Engineer: The target is a putative Fis-like DNA-binding protein from Gammaproteobacteria: MKHPVTTGQESSAETQTLRDSVELAMNNYFEHLDGQDVNEVYQMVMSEVEAPLLEVVMRYTRDNQTKASQVLGLNRGTLRKKLKQYGLL
The starting antibody Fv, with heavy (HC) and light (LC) chains each numbered sequentially, is: VH: EVQLVESGGGLIQPGGSLRLSCAASGLDLRIQQMHWVRQAPGKGLEWVSVLFPLLTTGYADSVKGRFTISRNNSKNTLYLQMNSLRAEDTAIYYCARGHRMGLNSWGQGTLVTVSS VL: DIQMTQSPSSVSASVGDRVTITCRASQGISDYLAWYQQKPGKAPQLLIYAADFLASGVPPRFSGSGSGTDFTLTITSLQPEDFASYYCQQLYDTYSSTFGGGTKVEIK

Structure prediction before any mutation:
């Protein structure tokens, strides 16, 4: 088993929520640990959600940071910091 | 300043093994989507592999079962373990950071030559 | 795998020319398409992301267009530094990405 999830999530898509996707990813993560310390999981998981959120909103707003910050409910300084963190700036 | 520095390339016989390293600075590999891309001499780019923050992976069909991508968070270093090497694996190997829309940071590459 | 067919494989052009490079995907990939420029002996550099967004520092003479299966990179007034190889890449399937075959832009 090498490839747990493909593009666009498969089958029963109408029943698959964001919550379901996170749960599936986390179950898969814990099942495939190879003796590594289980730490720092919060940041890894949040980044897997936050990065695509920022990607989509930046495209929606055509890279307009002021509008993107309004859409996201973040101040502009916080948005810029997150964009830089993920290499989106 | 983001920097990615590949190492571990060299000359190896067919059937041999080699591990490439990509030392990262200016970014945290725990939260990055990381890729390996290769380029045979005089040829185009070929995508090789991806590693996501939660350690899920993807591989090109040409390398599945032979290559393994991994990382060491404490060393902030990405790896490509290459086994059962073949002449067609001869290439410059680049590591890259990006996201679903593009790879925006690249190393300068390390040459792997597979020859008898 | 999603096949990316890039054309032409090479172009001879003069400074000031308009150059158009196309990339076709074997299935719909939305706008998950990147363009790269590569000069001899150097790593590729991201030029266009999400089909039509300019990467940081890229001059406005470069533009990308398209969505779905058909994508175009255009250089509206070719400069000496633009003689390089160009590649498209689909990132729609994040577990199995693919590049186009490349286009070498040469001085006429």
């Amino acid at each position: 088993m090498k490839h747990p999830v493909t593009t666009g999530q498969e089958s029963s898509a109408e029943t698959q929520t964001l919550r379901d996707s996170v749960e599936l990813a986390m179950n898969n993560y814990f099942e495939h640990l190879d003796g590594q310390d289980v730490n720092e999981v919060y940041q890894m998981v949040m980044s897997e959600v936050e990065a695509p959120l920022l990607e989509v909103v930046m495209r929606y707003t055509r890279d307009n940071q002021t509008k993107a910050s309004q859409v996201l409910g973040l101040n502009r300084g916080t948005l810029r910091k997150k964009l830089k963190q993920y290499g989106l700036l | 300043e983001v920097q990615l520095v590949e190492s571990g390339g060299g000359l190896i016989q067919p059937g041999g093994s080699l591990r490439l390293s990509c030392a990262a600075s200016g970014l945290d590999l725990r939260i990055q989507q990381m890729h390996w891309v290769r380029q045979a001499p005089g040829k185009g780019l070929e995508w090789v592999s991806v590693l996501f923050p939660l350690l899920t992976t993807g591989y090109a069909d040409s390398v599945k079962g032979r290559f393994t991508i991994s990382r060491n968070n404490s060393k902030n270093t990405l790896y490509l373990q290459m086994n059962s090497l073949r002449a067609e694996d001869t290439a410059i190997y680049y590591c890259a950071r990006g996201h679903r829309m593009g790879l925006n940071s690249w190393g300068q590459g390390t040459l792997v030559t597979v020859s008898s | 795998d999603i096949q990316m067919t890039q054309s032409p494989s090479s172009v001879s052009a003069s400074v000031g020319d308009r150059v158009t490079i196309t990339c076709r995907a074997s299935q719909g990939i939305s706008d998950y398409l990147a363009w790269y420029q590569q000069k001899p002996g150097k790593a590729p550099q991201l030029l266009i992301y999400a089909a039509d967004f300019l990467a940081s520092g890229v001059p406005p003479r470069f533009s990308g267009s398209g969505s779905g299966t058909d994508f175009t990179l255009t250089i509206t007034s070719l400069q000496p530094e633009d003689f390089a190889s160009y590649y498209c890449q689909q990132l729609y399937d994040t577990y199995s990405s693919t590049f186009g075959g490349g286009t070498k832009v040469e001085i006429k």

Analyst: Every structure and binding outcome here is a computed prediction, not a measurement.

Engineer: What is the impact of HC Arg30Leu/His99Gly/Met101Phe on binding strength?

Analyst: Predicted strength is about the same, so the starting design remains the reference. In CDR-H1, Leu30 trades a salt bridge with target Glu40 for packing against Glu40, Gln43 and Met44. In CDR-H3, Gly99 gives up histidine's contacts with target Glu55 and Leu88, while Phe101 keeps methionine's with Glu55 and Arg59. Gains and losses may cancel.

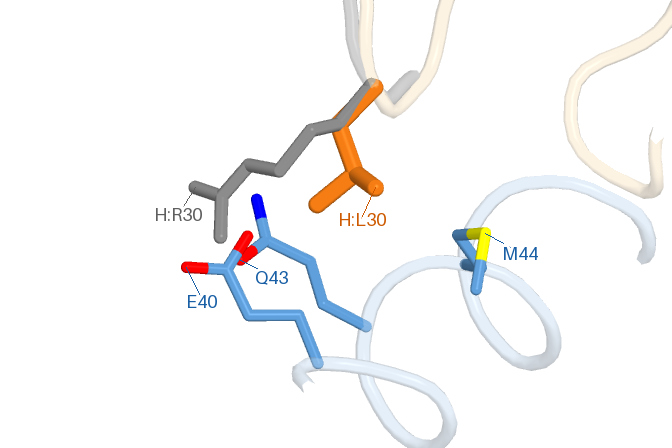
HC Arg30Leu beside target Glu40, Gln43 and Met44, with the old side chain gray, the new one orange and target residues blue. Each close-up shows one of several predicted models, with close polar atoms joined by dashes; some don't hold up in repeat predictions, and the text doesn't count them.

Engineer: How does HC Arg30Leu/Leu55Glu/Arg100Ile compare with the reference?

Analyst: It outperforms it in the prediction and becomes the new reference. Leu30 makes the same trade. Ile100 packs against target Glu55 and hydrogen-bonds to it through the backbone, where arginine only grazed it. In CDR-H2, HC Glu55 loosens leucine's contact with target Tyr29, but HC Pro53 now reaches target Met44, and HC Leu54 gains a backbone hydrogen bond to target Glu48. No single substitution can take the credit.

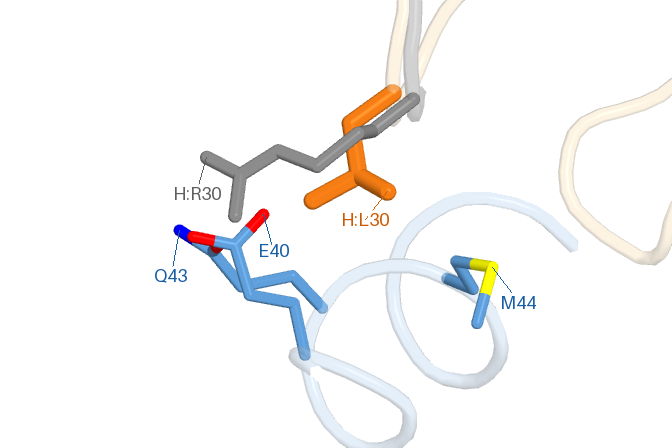
HC Arg30Leu with target Glu40, Gln43 and Met44.

Engineer: What's the binding outcome of HC Ile31Gln with LC Tyr32Trp/Phe53Gln?

Analyst: A large predicted reduction, with no reliable placement on the target. HC Ile31 sat against target Gln43, Ser47, Gln85 and Tyr86, LC Tyr32 against Lys2, and LC Phe53 against Arg59, Arg62 and Asp63. Making two hydrophobic side chains polar could undermine that packing, though the bulkier tryptophan may also contribute.

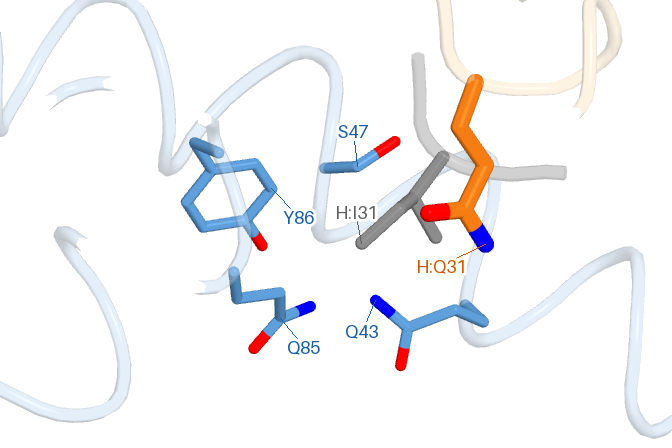
HC Ile31Gln with target Gln43, Ser47, Gln85 and Tyr86.

Engineer: How does HC Glu55Leu change affinity?

Analyst: It probably lowers it. Leucine restores packing against target Tyr29, which glutamate only brushes, but the HC Pro53 contact with target Met44 and the HC Leu54 hydrogen bond to target Glu48 disappear. Glutamate appears to help indirectly, perhaps by letting the loop settle better, so it stays.

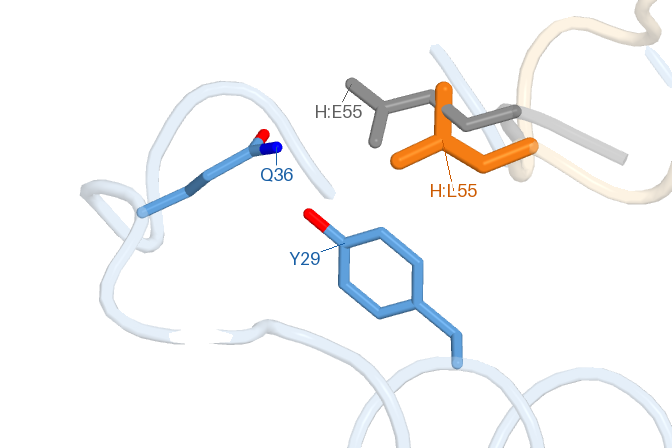
HC Glu55Leu with target Tyr29 and Gln36.

Engineer: Any binding penalty from HC Leu54Ser with LC Thr94Asn?

Analyst: Yes, a heavy predicted penalty, and the binding pose becomes uncertain. HC Leu54 nestles among target Met26, Tyr29, Met44, Val45 and Glu48, a mostly hydrophobic patch that a small, polar serine would fill poorly. LC Thr94 only skims target Lys2, so losing the leucine is the likelier cause.

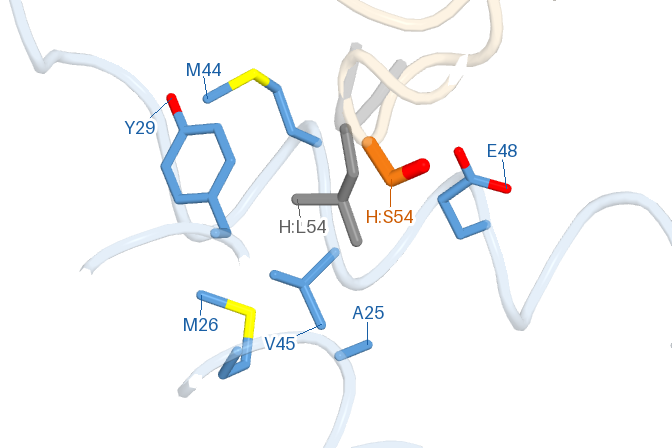
HC Leu54Ser, laid onto the reference pose, with target Ala25, Met26, Tyr29, Met44, Val45 and Glu48.

Engineer: What does HC Phe52Tyr/Met101Ile with LC Phe53Asn do to binding strength?

Analyst: Predicted strength decreases sharply. HC Tyr52 retains little of phenylalanine's contact with target Glu48, and HC Ile101 loses target Glu55 and hardly reaches Arg59. LC Asn53 no longer covers target Arg59, Arg62 and Asp63. The LC Asp52 salt bridge to target Arg62 and the HC Leu54 hydrogen bond also go, so the damage is widespread.

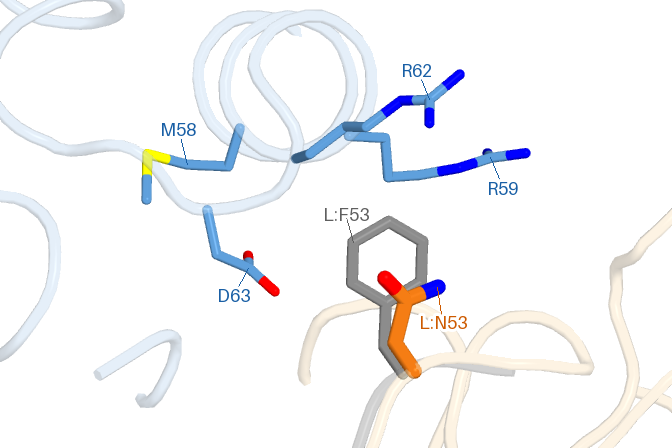
LC Phe53Asn with target Met58, Arg59, Arg62 and Asp63.

Engineer: How does HC Leu30Arg/Met101Leu measure up?

Analyst: It is predicted to fall short of the reference. Arg30 recovers the salt bridge with target Glu40 but gives up Gln43 and Met44. Leu101 keeps target Glu55 and loses Arg59, and HC Leu54 again loses its hydrogen bond. The charge pair seems not to repay these combined losses.

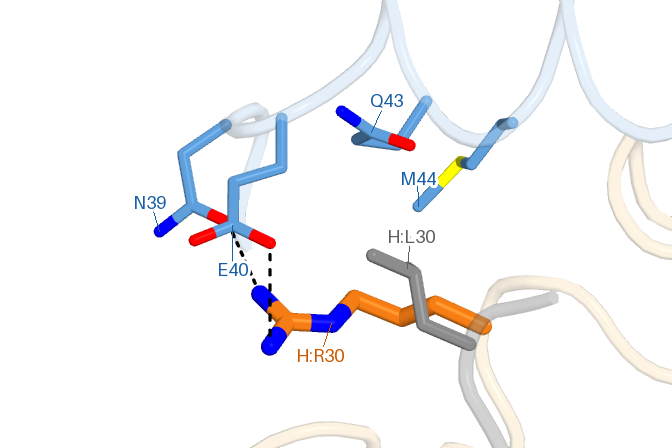
HC Leu30Arg with target Asn39, Glu40, Gln43 and Met44.

Engineer: What's the outcome of LC Tyr32Phe?

Analyst: A large reduction in predicted binding. Tyrosine in CDR-L1 rests against target Lys2, whereas phenylalanine finds no lasting contact, and HC Pro53 slips off target Met44. Only a hydroxyl is removed, so it presumably helps position the ring, though the contacts don't show how.

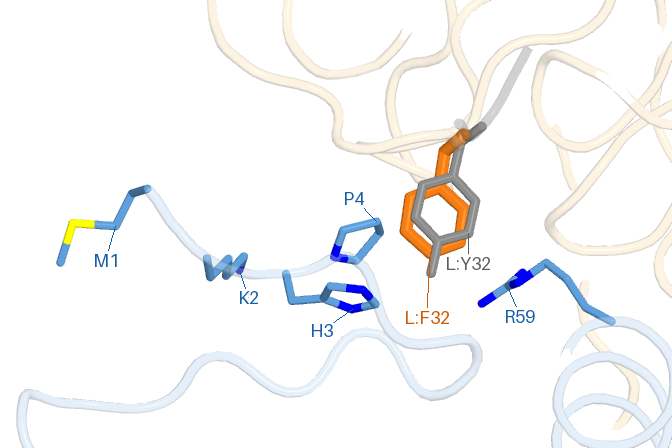
LC Tyr32Phe with target Met1, Lys2, His3, Pro4 and Arg59.

Engineer: How does HC Arg97Lys with LC Phe53Tyr affect affinity?

Analyst: It probably lowers it greatly, leaving no dependable pose. HC Arg97 lay at the fringe of target Gln85, Tyr86 and Gly87, and LC Phe53 against Arg59, Arg62 and Asp63. Both substitutions are conservative, and the contacts don't reveal which is responsible.

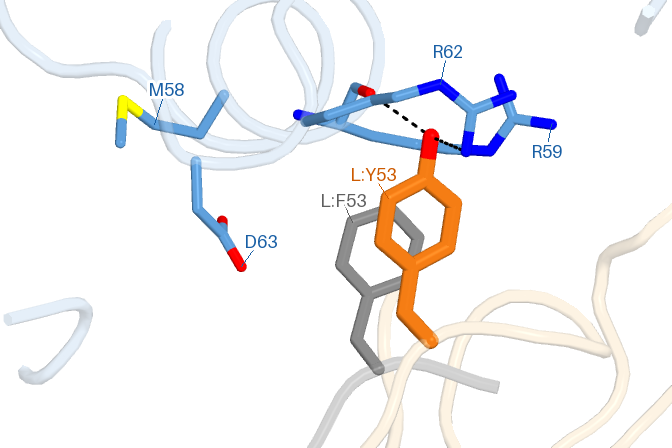
LC Phe53Tyr with target Met58, Arg59, Arg62 and Asp63.

Engineer: Is there a penalty for HC Leu30Ala?

Analyst: Yes, the predicted penalty is severe. Alanine only grazes target Glu40 and Met44 and misses Gln43, suggesting that leucine's reach matters. HC Asp28 also ends up near target Glu40, where like charges may repel.

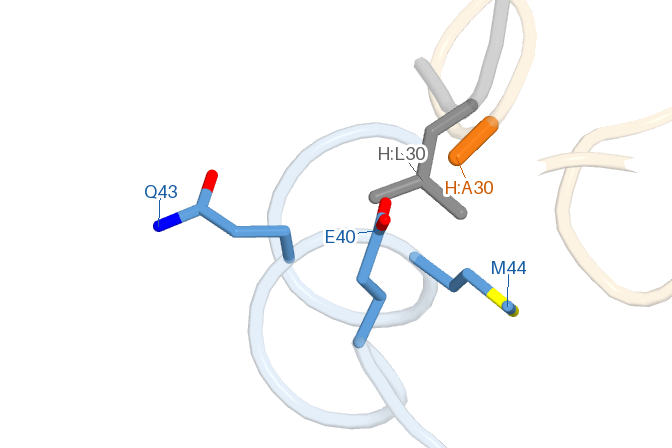
HC Leu30Ala with target Glu40, Gln43 and Met44.

Engineer: What is the impact of HC Met101Phe alone?

Analyst: Predicted binding strength increases, and this candidate becomes the reference. The partners remain target Glu55 and Arg59, so the contacts alone don't explain the gain. A flat, rigid ring may cover their long side chains better than flexible methionine.

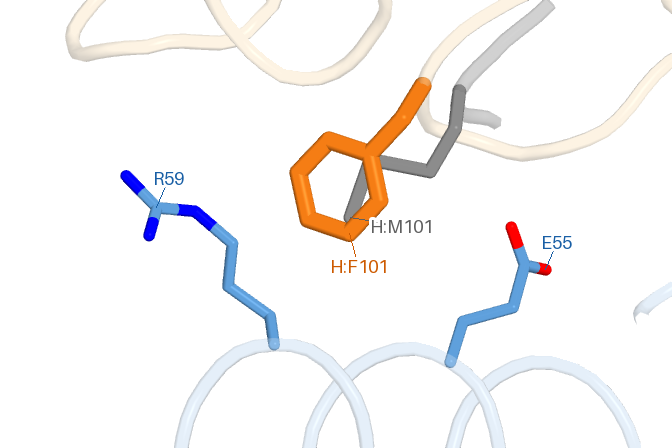
HC Met101Phe with target Glu55 and Arg59.

Engineer: How does HC Gln32Asn/His99Gly compare?

Analyst: It beats the reference in the prediction, and both substitutions carry forward. Asn32 preserves the hydrogen bond to the backbone of target Gln85. Gly99 sheds histidine's packing against target Glu55, Gly87 and Leu88, along with a hydrogen bond to Gly87. However, HC Arg97 now meets target Tyr86, HC Ile100 meets Pro52, and LC Tyr32 settles against Lys2. Smaller residues may let their neighbors approach, though the two effects can't be separated.

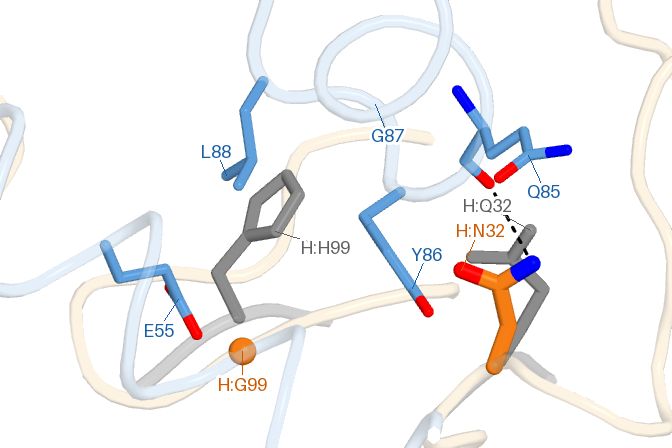
HC His99Gly and Gln32Asn with target Glu55, Gln85, Tyr86, Gly87 and Leu88.

Engineer: What comes of HC Phe101His with LC Phe53Met/Leu91Trp?

Analyst: A steep drop in predicted binding, with a shifted pose. HC His101 swaps target Arg59 for Leu88, LC Met53 also loses Arg59, and LC Trp91 forfeits leucine's backbone hydrogen bond to target Lys2. LC Ala50 picks up Arg59, but HC Pro53, Arg97 and Ile100 all lose packing. The two phenylalanines may help hold the orientation, although tryptophan's bulk could also disturb it.

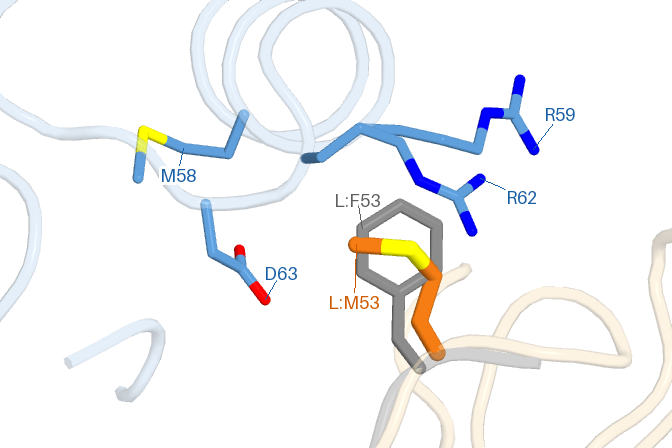
LC Phe53Met with target Met58, Arg59, Arg62 and Asp63.

Engineer: How does HC Leu30Asp change affinity?

Analyst: It probably lowers it drastically, and the antibody can't be placed reliably. Aspartate removes leucine's hydrophobic surface from target Gln43 and Met44 and would bring a negative charge next to Glu40, a plausible double cost.

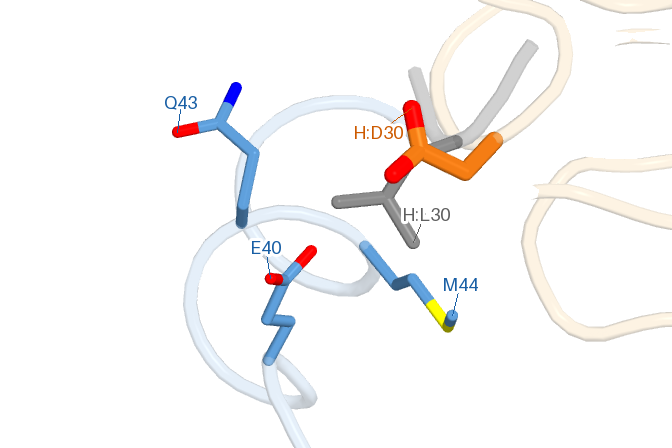
HC Leu30Asp with target Glu40, Gln43 and Met44.

Engineer: Any penalty from HC Ile100Ala with LC Tyr32Gln?

Analyst: Yes, a large one is predicted. HC Ile100 spans target Lys2, Pro52 and Glu55, while alanine only brushes Glu55, without the backbone hydrogen bond. LC Gln32 lets go of target Lys2. Other contacts rearrange without making up the loss, and either substitution could be responsible.

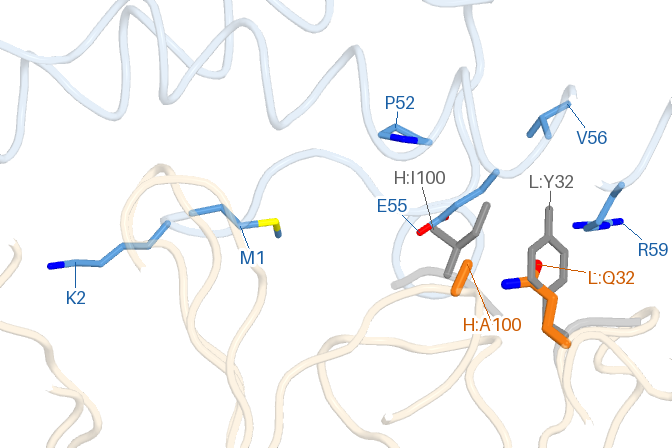
HC Ile100Ala and LC Tyr32Gln with target Met1, Lys2, Pro52, Glu55, Val56 and Arg59.

Engineer: Which design comes out best overall?

Analyst: The one carrying HC Arg30Leu/Gln32Asn/Leu55Glu/His99Gly/Arg100Ile/Met101Phe, with the LC unchanged. It is predicted to bind far better than the start, with a confidently modelled interface: VH: EVQLVESGGGLIQPGGSLRLSCAASGLDLLINQMHWVRQAPGKGLEWVSVLFPLETTGYADSVKGRFTISRNNSKNTLYLQMNSLRAEDTAIYYCARGGIFGLNSWGQGTLVTVSS VL: DIQMTQSPSSVSASVGDRVTITCRASQGISDYLAWYQQKPGKAPQLLIYAADFLASGVPPRFSGSGSGTDFTLTITSLQPEDFASYYCQQLYDTYSSTFGGGTKVEIK

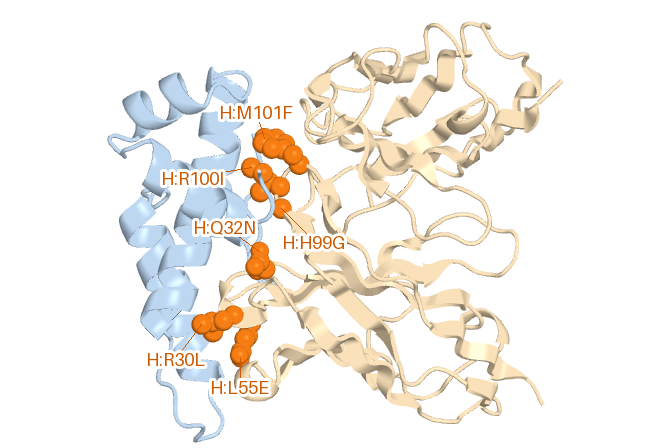
The final complex, with the target pale blue, the binder pale orange and side chains that differ from the start as orange spheres.

Engineer: What does this target want from a binder?

Analyst: The predictions favor substantial hydrophobic side chains, even beside charged target residues. That means HC Leu30 against target Glu40, Gln43 and Met44, and HC Phe101 across target Glu55 and Arg59. They also favor LC Tyr32, hydroxyl included, by target Lys2, and glutamate over leucine at HC 55.

Evidence from combined substitutions supports HC Leu54 in the patch around target Met26 and Val45, HC Ile31 by target Tyr86, HC Ile100 by target Pro52, and LC Phe53 over target Arg59 and Arg62. HC Asn32 and Gly99 are favored as a pair. Around this packing, the modelled interface keeps hydrogen bonds to the backbone of target Gln85 and Gly87, and salt bridges from LC Asp31 and Asp52 to target Arg59 and Arg62.

The predictions argue against a tiny or acidic residue at HC 30, against shrinking the hydrophobic anchors or making them polar, and against assuming that a conservative substitution is harmless.